# Reshaping an antibody Fv against a Polaribacter TonB C-terminal domain-containing protein

Target sequence, possibly one domain of the protein: MKKLSIVLVISLMTVFSSFANNNDDKVKEEVNNKLRNKIENLLGDYQNILDNSEEKTSVKFLINRKGEIIVLSVNTNKQNIANYIKTKLNYKRTAIKNVKFLKAYTLPIKFVKE

Starting Fv: VH: QVQLQQSGAELVKPGASVKLSCKASGYTFTDANMYWVKQRPGQGLEWIGEIETFFGFTNFNEKFKSKATLTVDKSSSTAYMQLSSLTSEDSAVYYCTRPDNDDYWGQGTLVTVSA VL: DIQMTQSPASLSVSVGETVTITCRASENVEDTLAWYQQKQGKSPQLLVYAISELDDGVPSRFSGSGSGTQYSLKINSLQSEDFGSYYCQHHYENLLTFGGGTKLEIK

The two are predicted to dock like this:
């Protein structure tokens, strides 16, 4: 019985940018969506690390030139949640086109207990 | 096009508080953290802190932990910094910046603390 | 606590000269070292990130290098628009630190 509820923030893109920015905006949105989906799959079934009905956190990470996730920080005061996220994400390869190497990404995460 | 528009200059008395704003446009506000930087006249850059814009998590330079409070209003895509118990040492230009993904800076807000 | 020591604090040079600015960290830093340029009266702008990667639109006369505790920004064939202040910056975990800055002045 899988009780996985991850609240991953989907960016709302405005489309009022110039002609040159419209294609860049679509590429950035696609990359963000693919990163979110990859990270959700990597985190897997987290139910056994939750004490509360929900846990809010965020992860700051970069992608190295090998395409691997490198976790820079996790916003939590709960060490077990930070360790879980680091264990699941660090050095995992992504095959995501157009990702910017060596620049930080931030992903808010909400774990929800079933 | 990404723009960080900061509030106008402030002239305030010692002991007062001031709340500075940084309105973001041209990107999804909750996709990136917002950072605040202090620069005294003729001096270098000092990092104050950062705020994660979706849930509101903050991290501070220890020097500023009791001086600054960071908040956001997601509905207006605006970040705020409140500076409390102002002294002459707080007279500076304050920048908001978004370095994640692509680097952008606000134009700066001058705060002058004068009796 | 990582401390960033930048040298020189100021430098008077002529257009066409080659300039090297150094930044020393108190500990080994990872691939998070950046260089910022600030022209008089303007906001800072990113030049170099991840030690040696030029930001978009930055001229190739700028280059970053280094490893461990010592890093450099080099400006080949200085142009008049390059005068201003330069800051190294380290960002890892929840710590962000700027170097003290280098003011580059026209001779």
């Amino acid at each position: 019985m899988k009780k996985l509820s991850i609240v991953l923030v989907i960016s709302l893109m405005t489309v009022f940018s110039s002609f040159a920015n419209n294609n860049d905006d679509k590429v950035k949105e696609e990359v963000n969506n693919k990163l979110r989906n990859k990270i959700e799959n990597l985190l897997g079934d987290y139910q056994n690390i939750l004490d509360n009905s929900e846990e809010k956190t965020s992860v700051k990470f970069l992608i190295n030139r090998k395409g691997e996730i490198i976790v820079l920080s996790v916003n939590t005061n709960k060490q077990n949640i930070a360790n879980y996220i680091k264990t699941k994400l660090n050095y995992k390869r992504t095959a995501i086109k157009n990702v910017k190497f060596l620049k930080a990404y931030t992903l808010p995460i909400k774990f929800v207990k079933e | 096009q990404v723009q960080l528009q900061q509030s106008g200059a402030e002239l305030v008395k010692p002991g007062a508080s001031v709340k500075l704003s940084c309105k973001a446009s041209g990107y999804t506000f909750t996709d990136a953290n917002m950072y605040w930087v202090k620069q005294r006249p003729g001096q270098g850059l000092e990092w104050i802190g950062e705020i994660e814009t979706f849930f509101g998590f903050t991290n501070f330079n220890e020097k500023f932990k009791s001086k600054a409070t960071l908040t956001v209003d997601k509905s207006s895509s605006t970040a705020y910094m409140q500076l409390s118990s102002l002294t002459s040492e707080d007279s500076a230009v304050y920048y908001c910046t978004r370095p994640d993904n692509d680097d952008y800076w606000g134009q700066g807000t001058l705060v002058t603390v004068s009796a | 606590d990582i401390q960033m020591t930048q040298s020189p604090a100021s430098l008077s040079v002529s257009v066409g000269e080659t300039v090297t600015i150094t930044c020393r960290a108190s500990e080994n830093v990872e691939d998070t070292l950046a260089w910022y340029q600030q022209k008089q009266g303007k906001s800072p702008q990113l030049l170099v990130y991840a030690i040696s990667e030029l930001d978009d639109g930055v001229p190739s006369r700028f280059s970053g290098s280094g490893s461990g505790t010592q890093y450099s920004l080099k400006i080949n064939s200085l142009q008049s628009e390059d005068f201003g202040s330069y800051y190294c910056q380290h960002h890892y975990e929840n710590l962000l630190t700027f170097g003290g800055g280098t003011k580059l002045e026209i001779k």

Numbering runs sequentially along each chain. All structures and binding effects here come from computation, not experiment.

The site spans target strands and loops rich in lysine. Heavy Phe54, Phe55 and Phe57 cover the strands around target Thr57 and Pro108, while heavy Tyr35, heavy Glu50 and light His91 converge on target Lys60. Heavy CDR3 and light CDR2 meet the target's Lys100–Ala104 loop. Each mutant is compared with the template, the best design so far.

## Heavy Phe55Leu, light Tyr49Asp

Owing to these replacements, the predicted complex weakens greatly. In the template, heavy Phe55 rests on target Lys56, Thr57, Pro108 and Ile109, and light Tyr49 on target Leu102 and Lys103. With both rings gone, no reliable binding mode emerges.

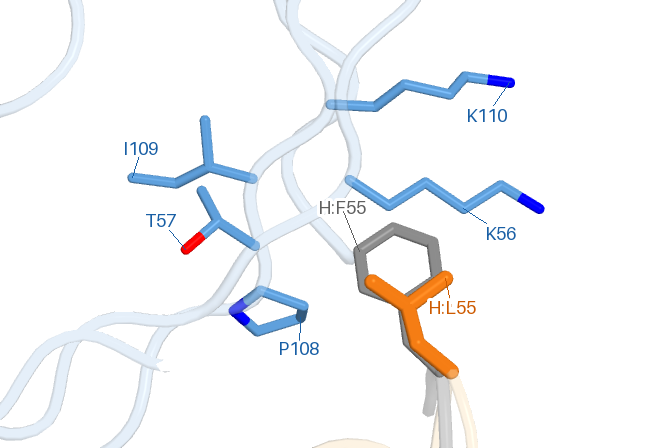
Heavy Phe55Leu overlaid on the template pose near target Lys56 and Pro108, with the old side chain gray, the new one orange and target residues blue. Each close-up shows one of several predicted models, with close polar atoms joined by dashes; the description keeps to bonds found in a majority of the models.

## Heavy Asp31Asn

In this model, Asp31Asn appears to leave the Fv worse at binding. The hydrogen bond from this position moves from target Asn32 to Glu29, and heavy Phe54 loses target Val9. Removing a negative charge may be unhelpful against so basic a target.

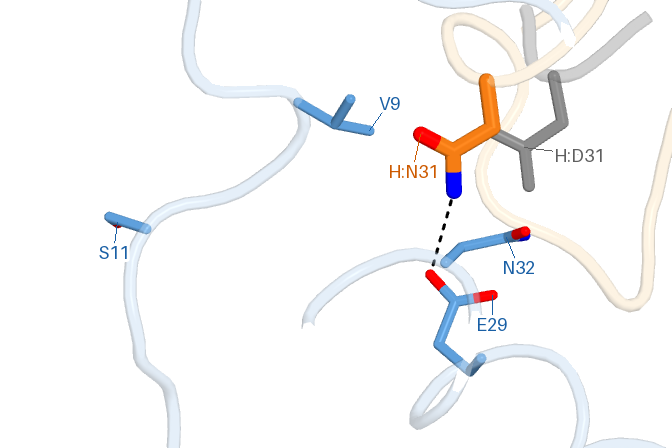
Heavy Asp31Asn with target Glu29 and Asn32.

## Heavy Phe54Leu/Phe55Ser/Phe57Trp, light Asp55Arg

This mutant is classed as strongly affinity-reducing in the prediction. It alters all three phenylalanines covering the strands and puts a positive charge where light Asp55 pairs with target Lys103. Its placement is uncertain, and no single replacement can be blamed.

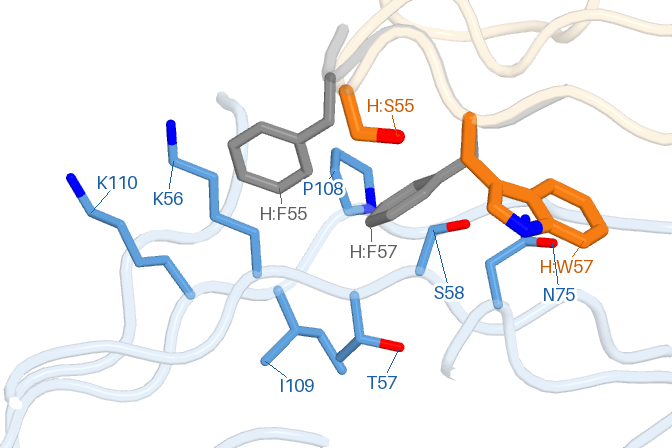
Heavy Phe57Trp and Phe55Ser overlaid on the template pose near target Thr57, Asn75 and Pro108.

## Heavy Asn33Gln

With Asn33Gln, the modelled complex weakens sharply. Asn33 only grazes target Lys60 and Thr106, yet one extra methylene leaves the Fv without a dependable pose. The contacts do not explain this, though space may be tight.

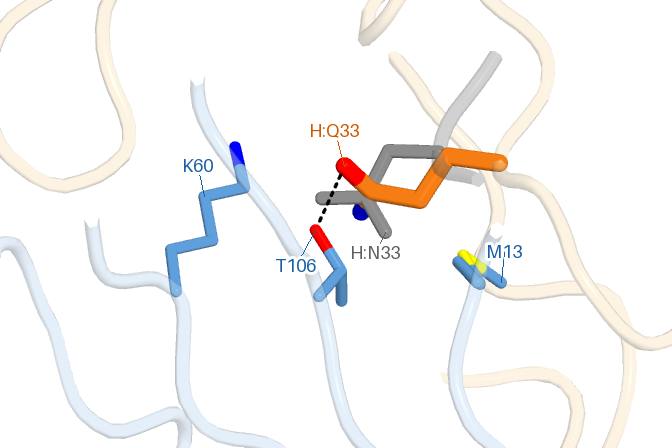
Heavy Asn33Gln with target Lys60 and Thr106.

## Heavy Phe55Leu

Alone, Phe55Leu appears to make the modelled Fv much worse at binding. Again no pose is convincing, so this replacement could by itself account for the first mutant's result. Leucine is hydrophobic too, but probably cannot span target Lys56, Thr57, Pro108 and Ile109 as a flat ring does.

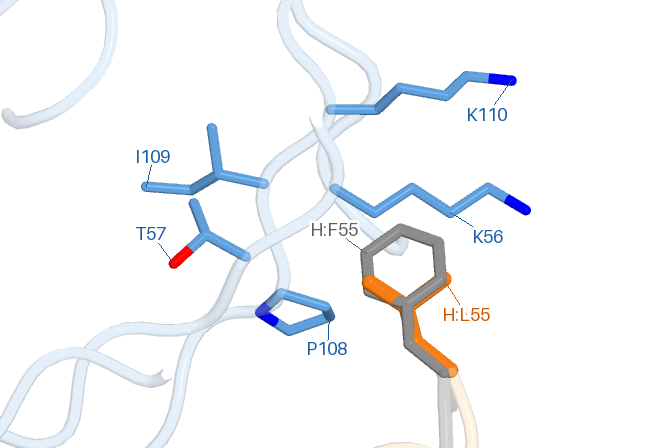
Heavy Phe55Leu overlaid on the template pose near target Lys56, Pro108 and Ile109.

## Heavy Asn101Leu, light Tyr92Ile

This pair is predicted to be affinity-enhancing and becomes the template. Heavy Leu101 retains the backbone hydrogen bond to target Lys103, adds a backbone-to-backbone bond with Ala104 and lies against Tyr105. Light Asn94 gains a bond to target Ser73. Light position 92 makes no lasting contact before or after, so the leucine is the likelier contributor, though it is not tested alone.

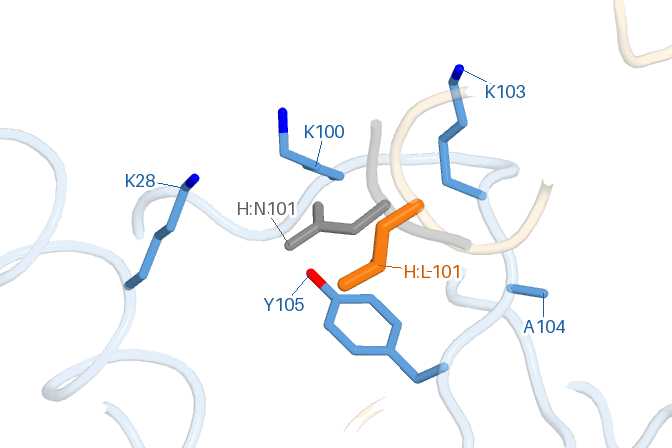
Heavy Asn101Leu with target Lys103, Ala104 and Tyr105.

## Heavy Asp31Glu/Phe54Tyr/Phe55Leu/Leu101Phe

These four replacements greatly weaken the computed complex. With no trustworthy pose, the fit of Phe101 against target Tyr105 cannot be judged. Phe55Leu is damaging alone and may mask the other three.

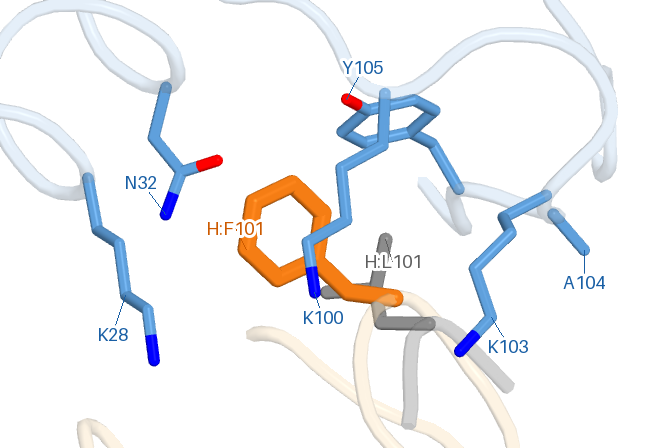
Heavy Leu101Phe with target Lys103, Ala104 and Tyr105.

## Heavy Phe57Leu

In this model, Phe57Leu leaves binding about the same, and the template stays. The ring touches target Lys56, Thr57, Ser58 and Asn75, whereas leucine reaches only Thr57. Hydrogen bonds to target Asn75 and Ser73 disappear, perhaps offset by heavy Phe55 reaching target Lys110 and light Glu93 pairing with target Lys86.

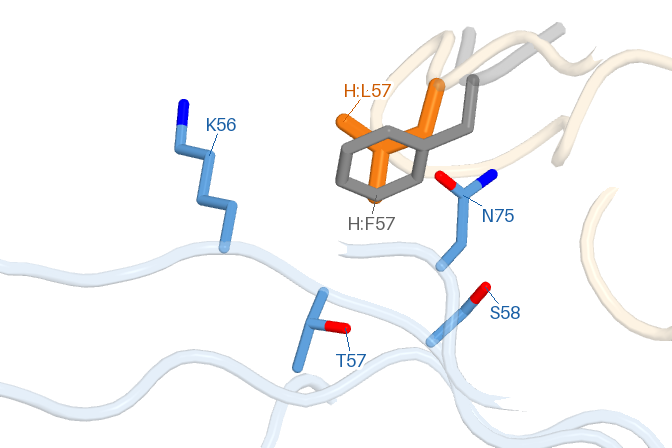
Heavy Phe57Leu with target Lys56, Thr57, Ser58 and Asn75.

## Heavy Asp102Asn, light Asp55Leu

The prediction classes this mutant as strongly affinity-reducing. Removing the two carboxylates breaks salt bridges to target Lys100 and Lys103, and heavy Leu101 loses both backbone bonds. The charge pairs may hold this target loop in position.

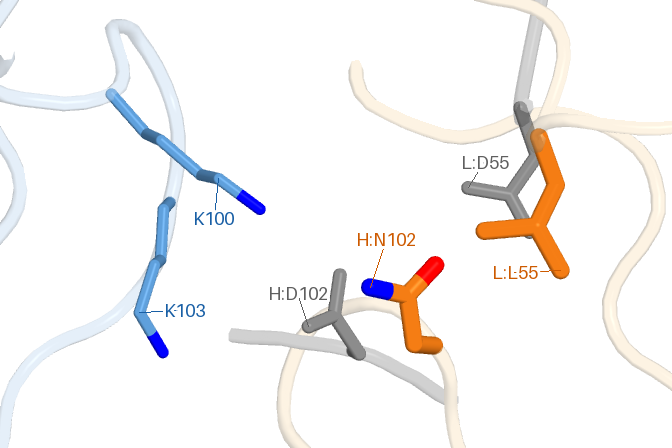
Heavy Asp102Asn and light Asp55Leu with target Lys100 and Lys103.

## Heavy Phe57Glu, light Glu53Tyr/Glu93Asp/Asn94Asp

Owing to this combination, the predicted complex weakens greatly. It puts a charge at a packing position, heavy 57, removes the light-chain partner of target Arg65 and alters two residues near target Ser73. No clear pose remains to separate these effects.

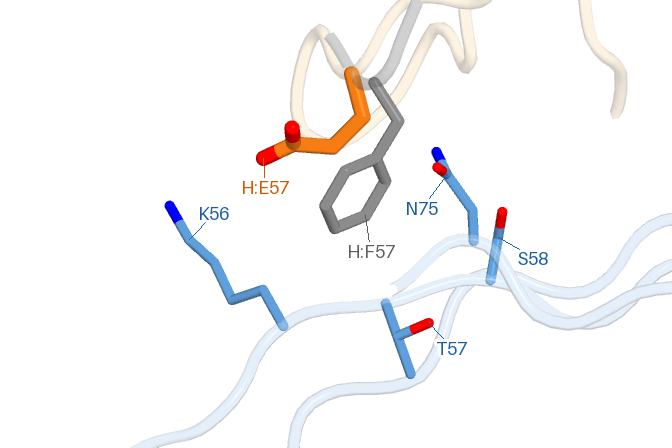
Heavy Phe57Glu with target Lys56, Thr57 and Asn75.

## Heavy Asn59Leu/Asp100Tyr

The modelled Fv appears far worse at binding with this pair, and its position is unresolved. Leucine cannot make the side-chain hydrogen bond that Asn59 offers target Asn75, and tyrosine may crowd target Ala104, where Asp100 sits.

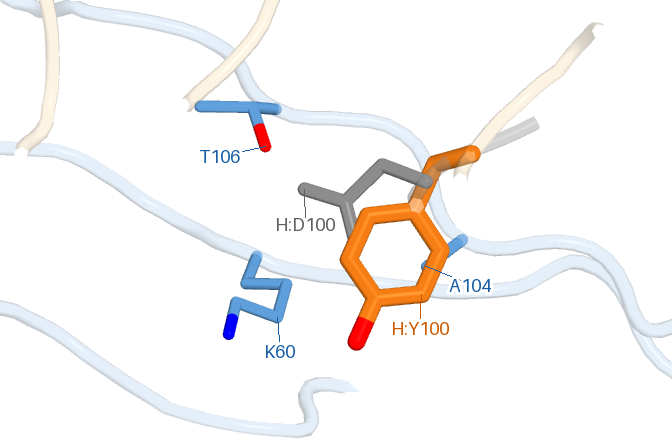
Heavy Asp100Tyr with target Lys60, Ala104 and Thr106.

## Heavy Asp100Trp, light Glu93Phe

This mutant is predicted to be affinity-reducing. Heavy Trp100 still touches target Ala104, but heavy Leu101 loses its backbone bond to that residue, suggesting that bulk disturbs the loop pairing. Light Phe93, like the glutamate before it, only skims the target.

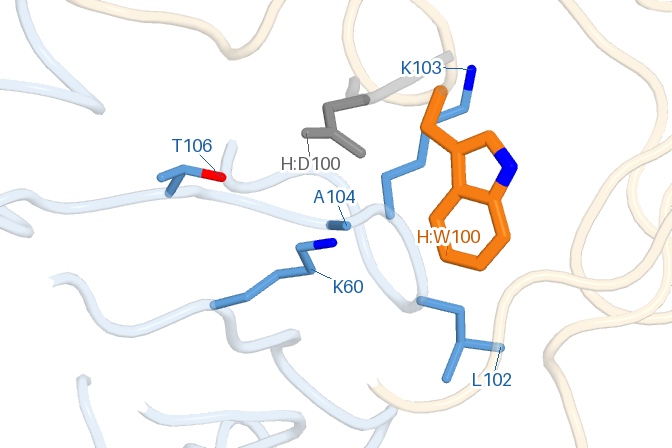
Heavy Asp100Trp with target Lys103, Ala104 and Thr106.

## Heavy Phe54Val

Phe54Val weakens the computed complex. Both side chains contact target Pro108, but valine presumably covers less of it. Aromatic rings often stack well on proline.

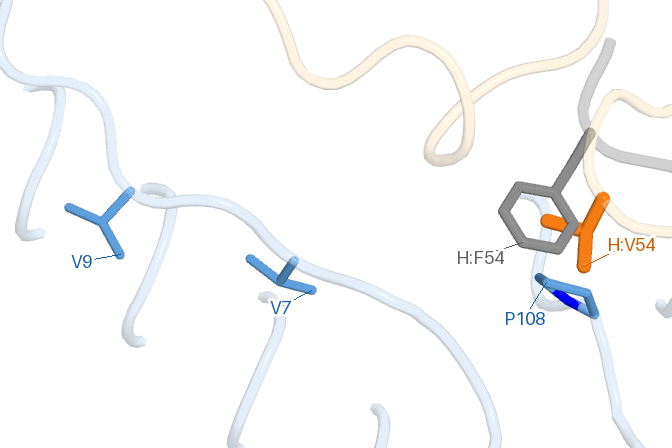
Heavy Phe54Val with target Val9 and Pro108.

## Light His91Asn

In this model, His91Asn appears to improve binding, and it joins the template. Asparagine keeps the hydrogen bond to target Lys60 without pressing against it. Light Glu93 gains a backbone bond with target Leu72 and a salt bridge to Lys86, while light Asn94 bonds to the backbone of target Val74. The smaller residue may let light CDR3 settle against this strand.

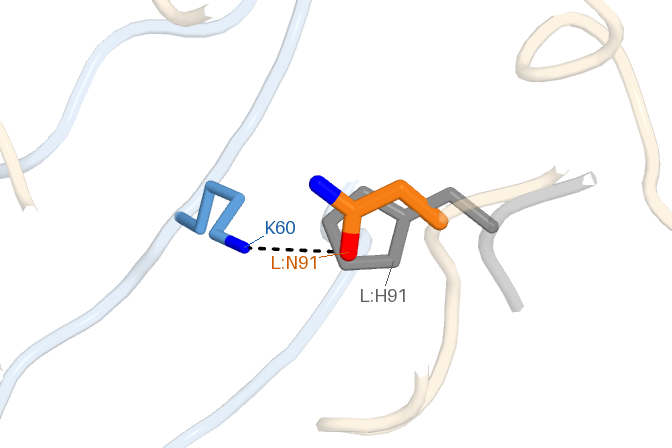
Light His91Asn with target Lys60.

## Heavy Thr28Phe/Phe54Leu/Asp102Tyr, light Asn94His

This set is classed as strongly affinity-reducing in the model. Heavy Tyr102 merely lies against target Lys28 and Lys100, where aspartate forms salt bridges. Light His94 trades the bond to target Val74 for packing, and the light Glu93 bond to target Leu72 disappears. Heavy Leu54 stays on target Pro108. New contacts, from heavy Phe28 to target Glu29 and light Asp56 to target Lys100, apparently do not compensate.

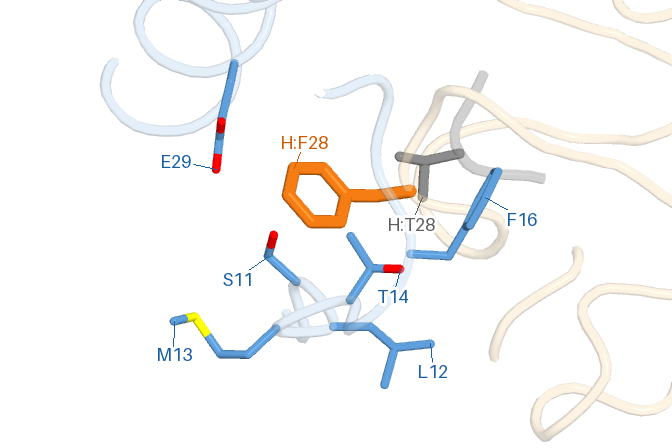
Heavy Thr28Phe with target Phe16 and Glu29.

## Light Tyr49Gln

Owing to Tyr49Gln, the predicted complex weakens. Glutamine still touches target Lys103 but swaps packing on Leu102 for a bond to its backbone. Heavy Asp102 even gains a salt bridge to target Lys103, so the framework ring's coverage seems worth more than these polar additions.

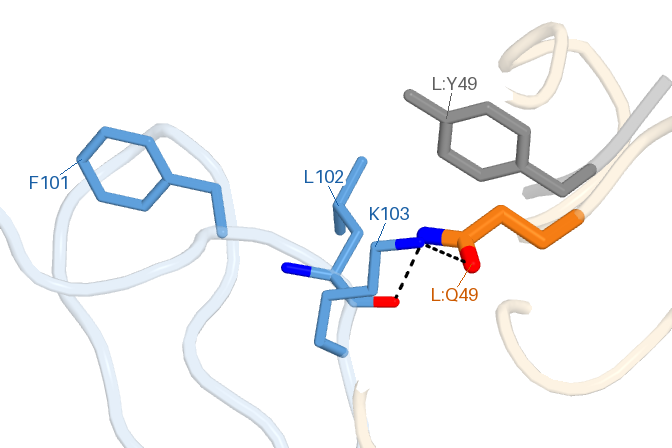
Light Tyr49Gln with target Leu102 and Lys103.

## Heavy Thr30Val/Phe57Leu/Asp100Glu, light Asp55Glu

The modelled Fv appears better at binding with these replacements, and all are kept. The longer heavy Glu100 hydrogen-bonds to target Thr106 instead of resting on Ala104, and light Glu55 preserves the salt bridge to target Lys103. Heavy Leu57 again touches only target Thr57, and heavy Val30 has no steady contact. The bond to target Asn75 passes from heavy Asn59 to the heavy Thr58 backbone. Glu100 is a plausible contributor, but the credit cannot be assigned.

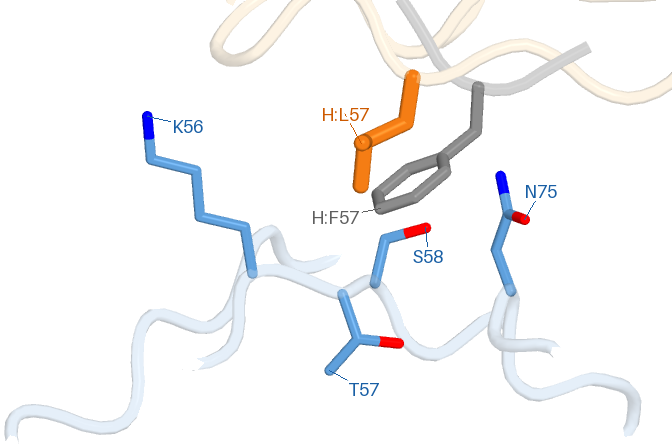
Heavy Phe57Leu with target Thr57, Ser58 and Asn75.

## What the target wants from a binder

The last mutant is the best overall, carrying heavy Thr30Val/Phe57Leu/Asp100Glu/Asn101Leu and light Asp55Glu/His91Asn/Tyr92Ile. Its interface is confidently modelled, and it is predicted to bind far better than the starting Fv.

Final Fv: VH: QVQLQQSGAELVKPGASVKLSCKASGYTFVDANMYWVKQRPGQGLEWIGEIETFFGLTNFNEKFKSKATLTVDKSSSTAYMQLSSLTSEDSAVYYCTRPELDDYWGQGTLVTVSA VL: DIQMTQSPASLSVSVGETVTITCRASENVEDTLAWYQQKQGKSPQLLVYAISELEDGVPSRFSGSGSGTQYSLKINSLQSEDFGSYYCQHNIENLLTFGGGTKLEIK

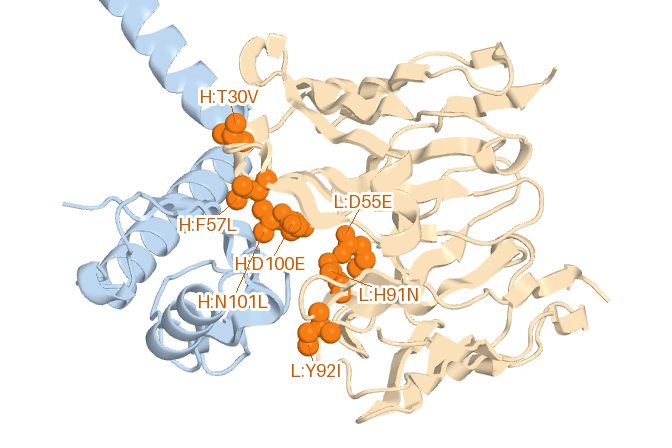
The final complex, with the target pale blue, the Fv pale orange and side chains that differ from the start as orange spheres.

The predictions favor aromatic rings at heavy 54 and 55, over the target's Pro108 patch, and at light 49, over target Leu102. Heavy 57 accepts leucine, and leucine at heavy 101 suits target Tyr105.

They also favor carboxylates facing the target's basic residues: heavy 50 for Lys60, heavy 102 for Lys28 and Lys100, light 53 for Arg65, light 55 for Lys103 and light 93 for Lys86. Asparagine at light 91 and glutamate at heavy 100 supply hydrogen bonds, while backbone pairing with target Ala104 and Leu72 accompanies the gains.

The changes to avoid in these models are shrinking the rings at heavy 54, heavy 55 or light 49, lengthening heavy Asn33 and neutralizing heavy Asp31. Losing the acids that face the target's lysine loop, or placing an aromatic at heavy 100, also looks unfavorable, although that evidence comes only from combined replacements.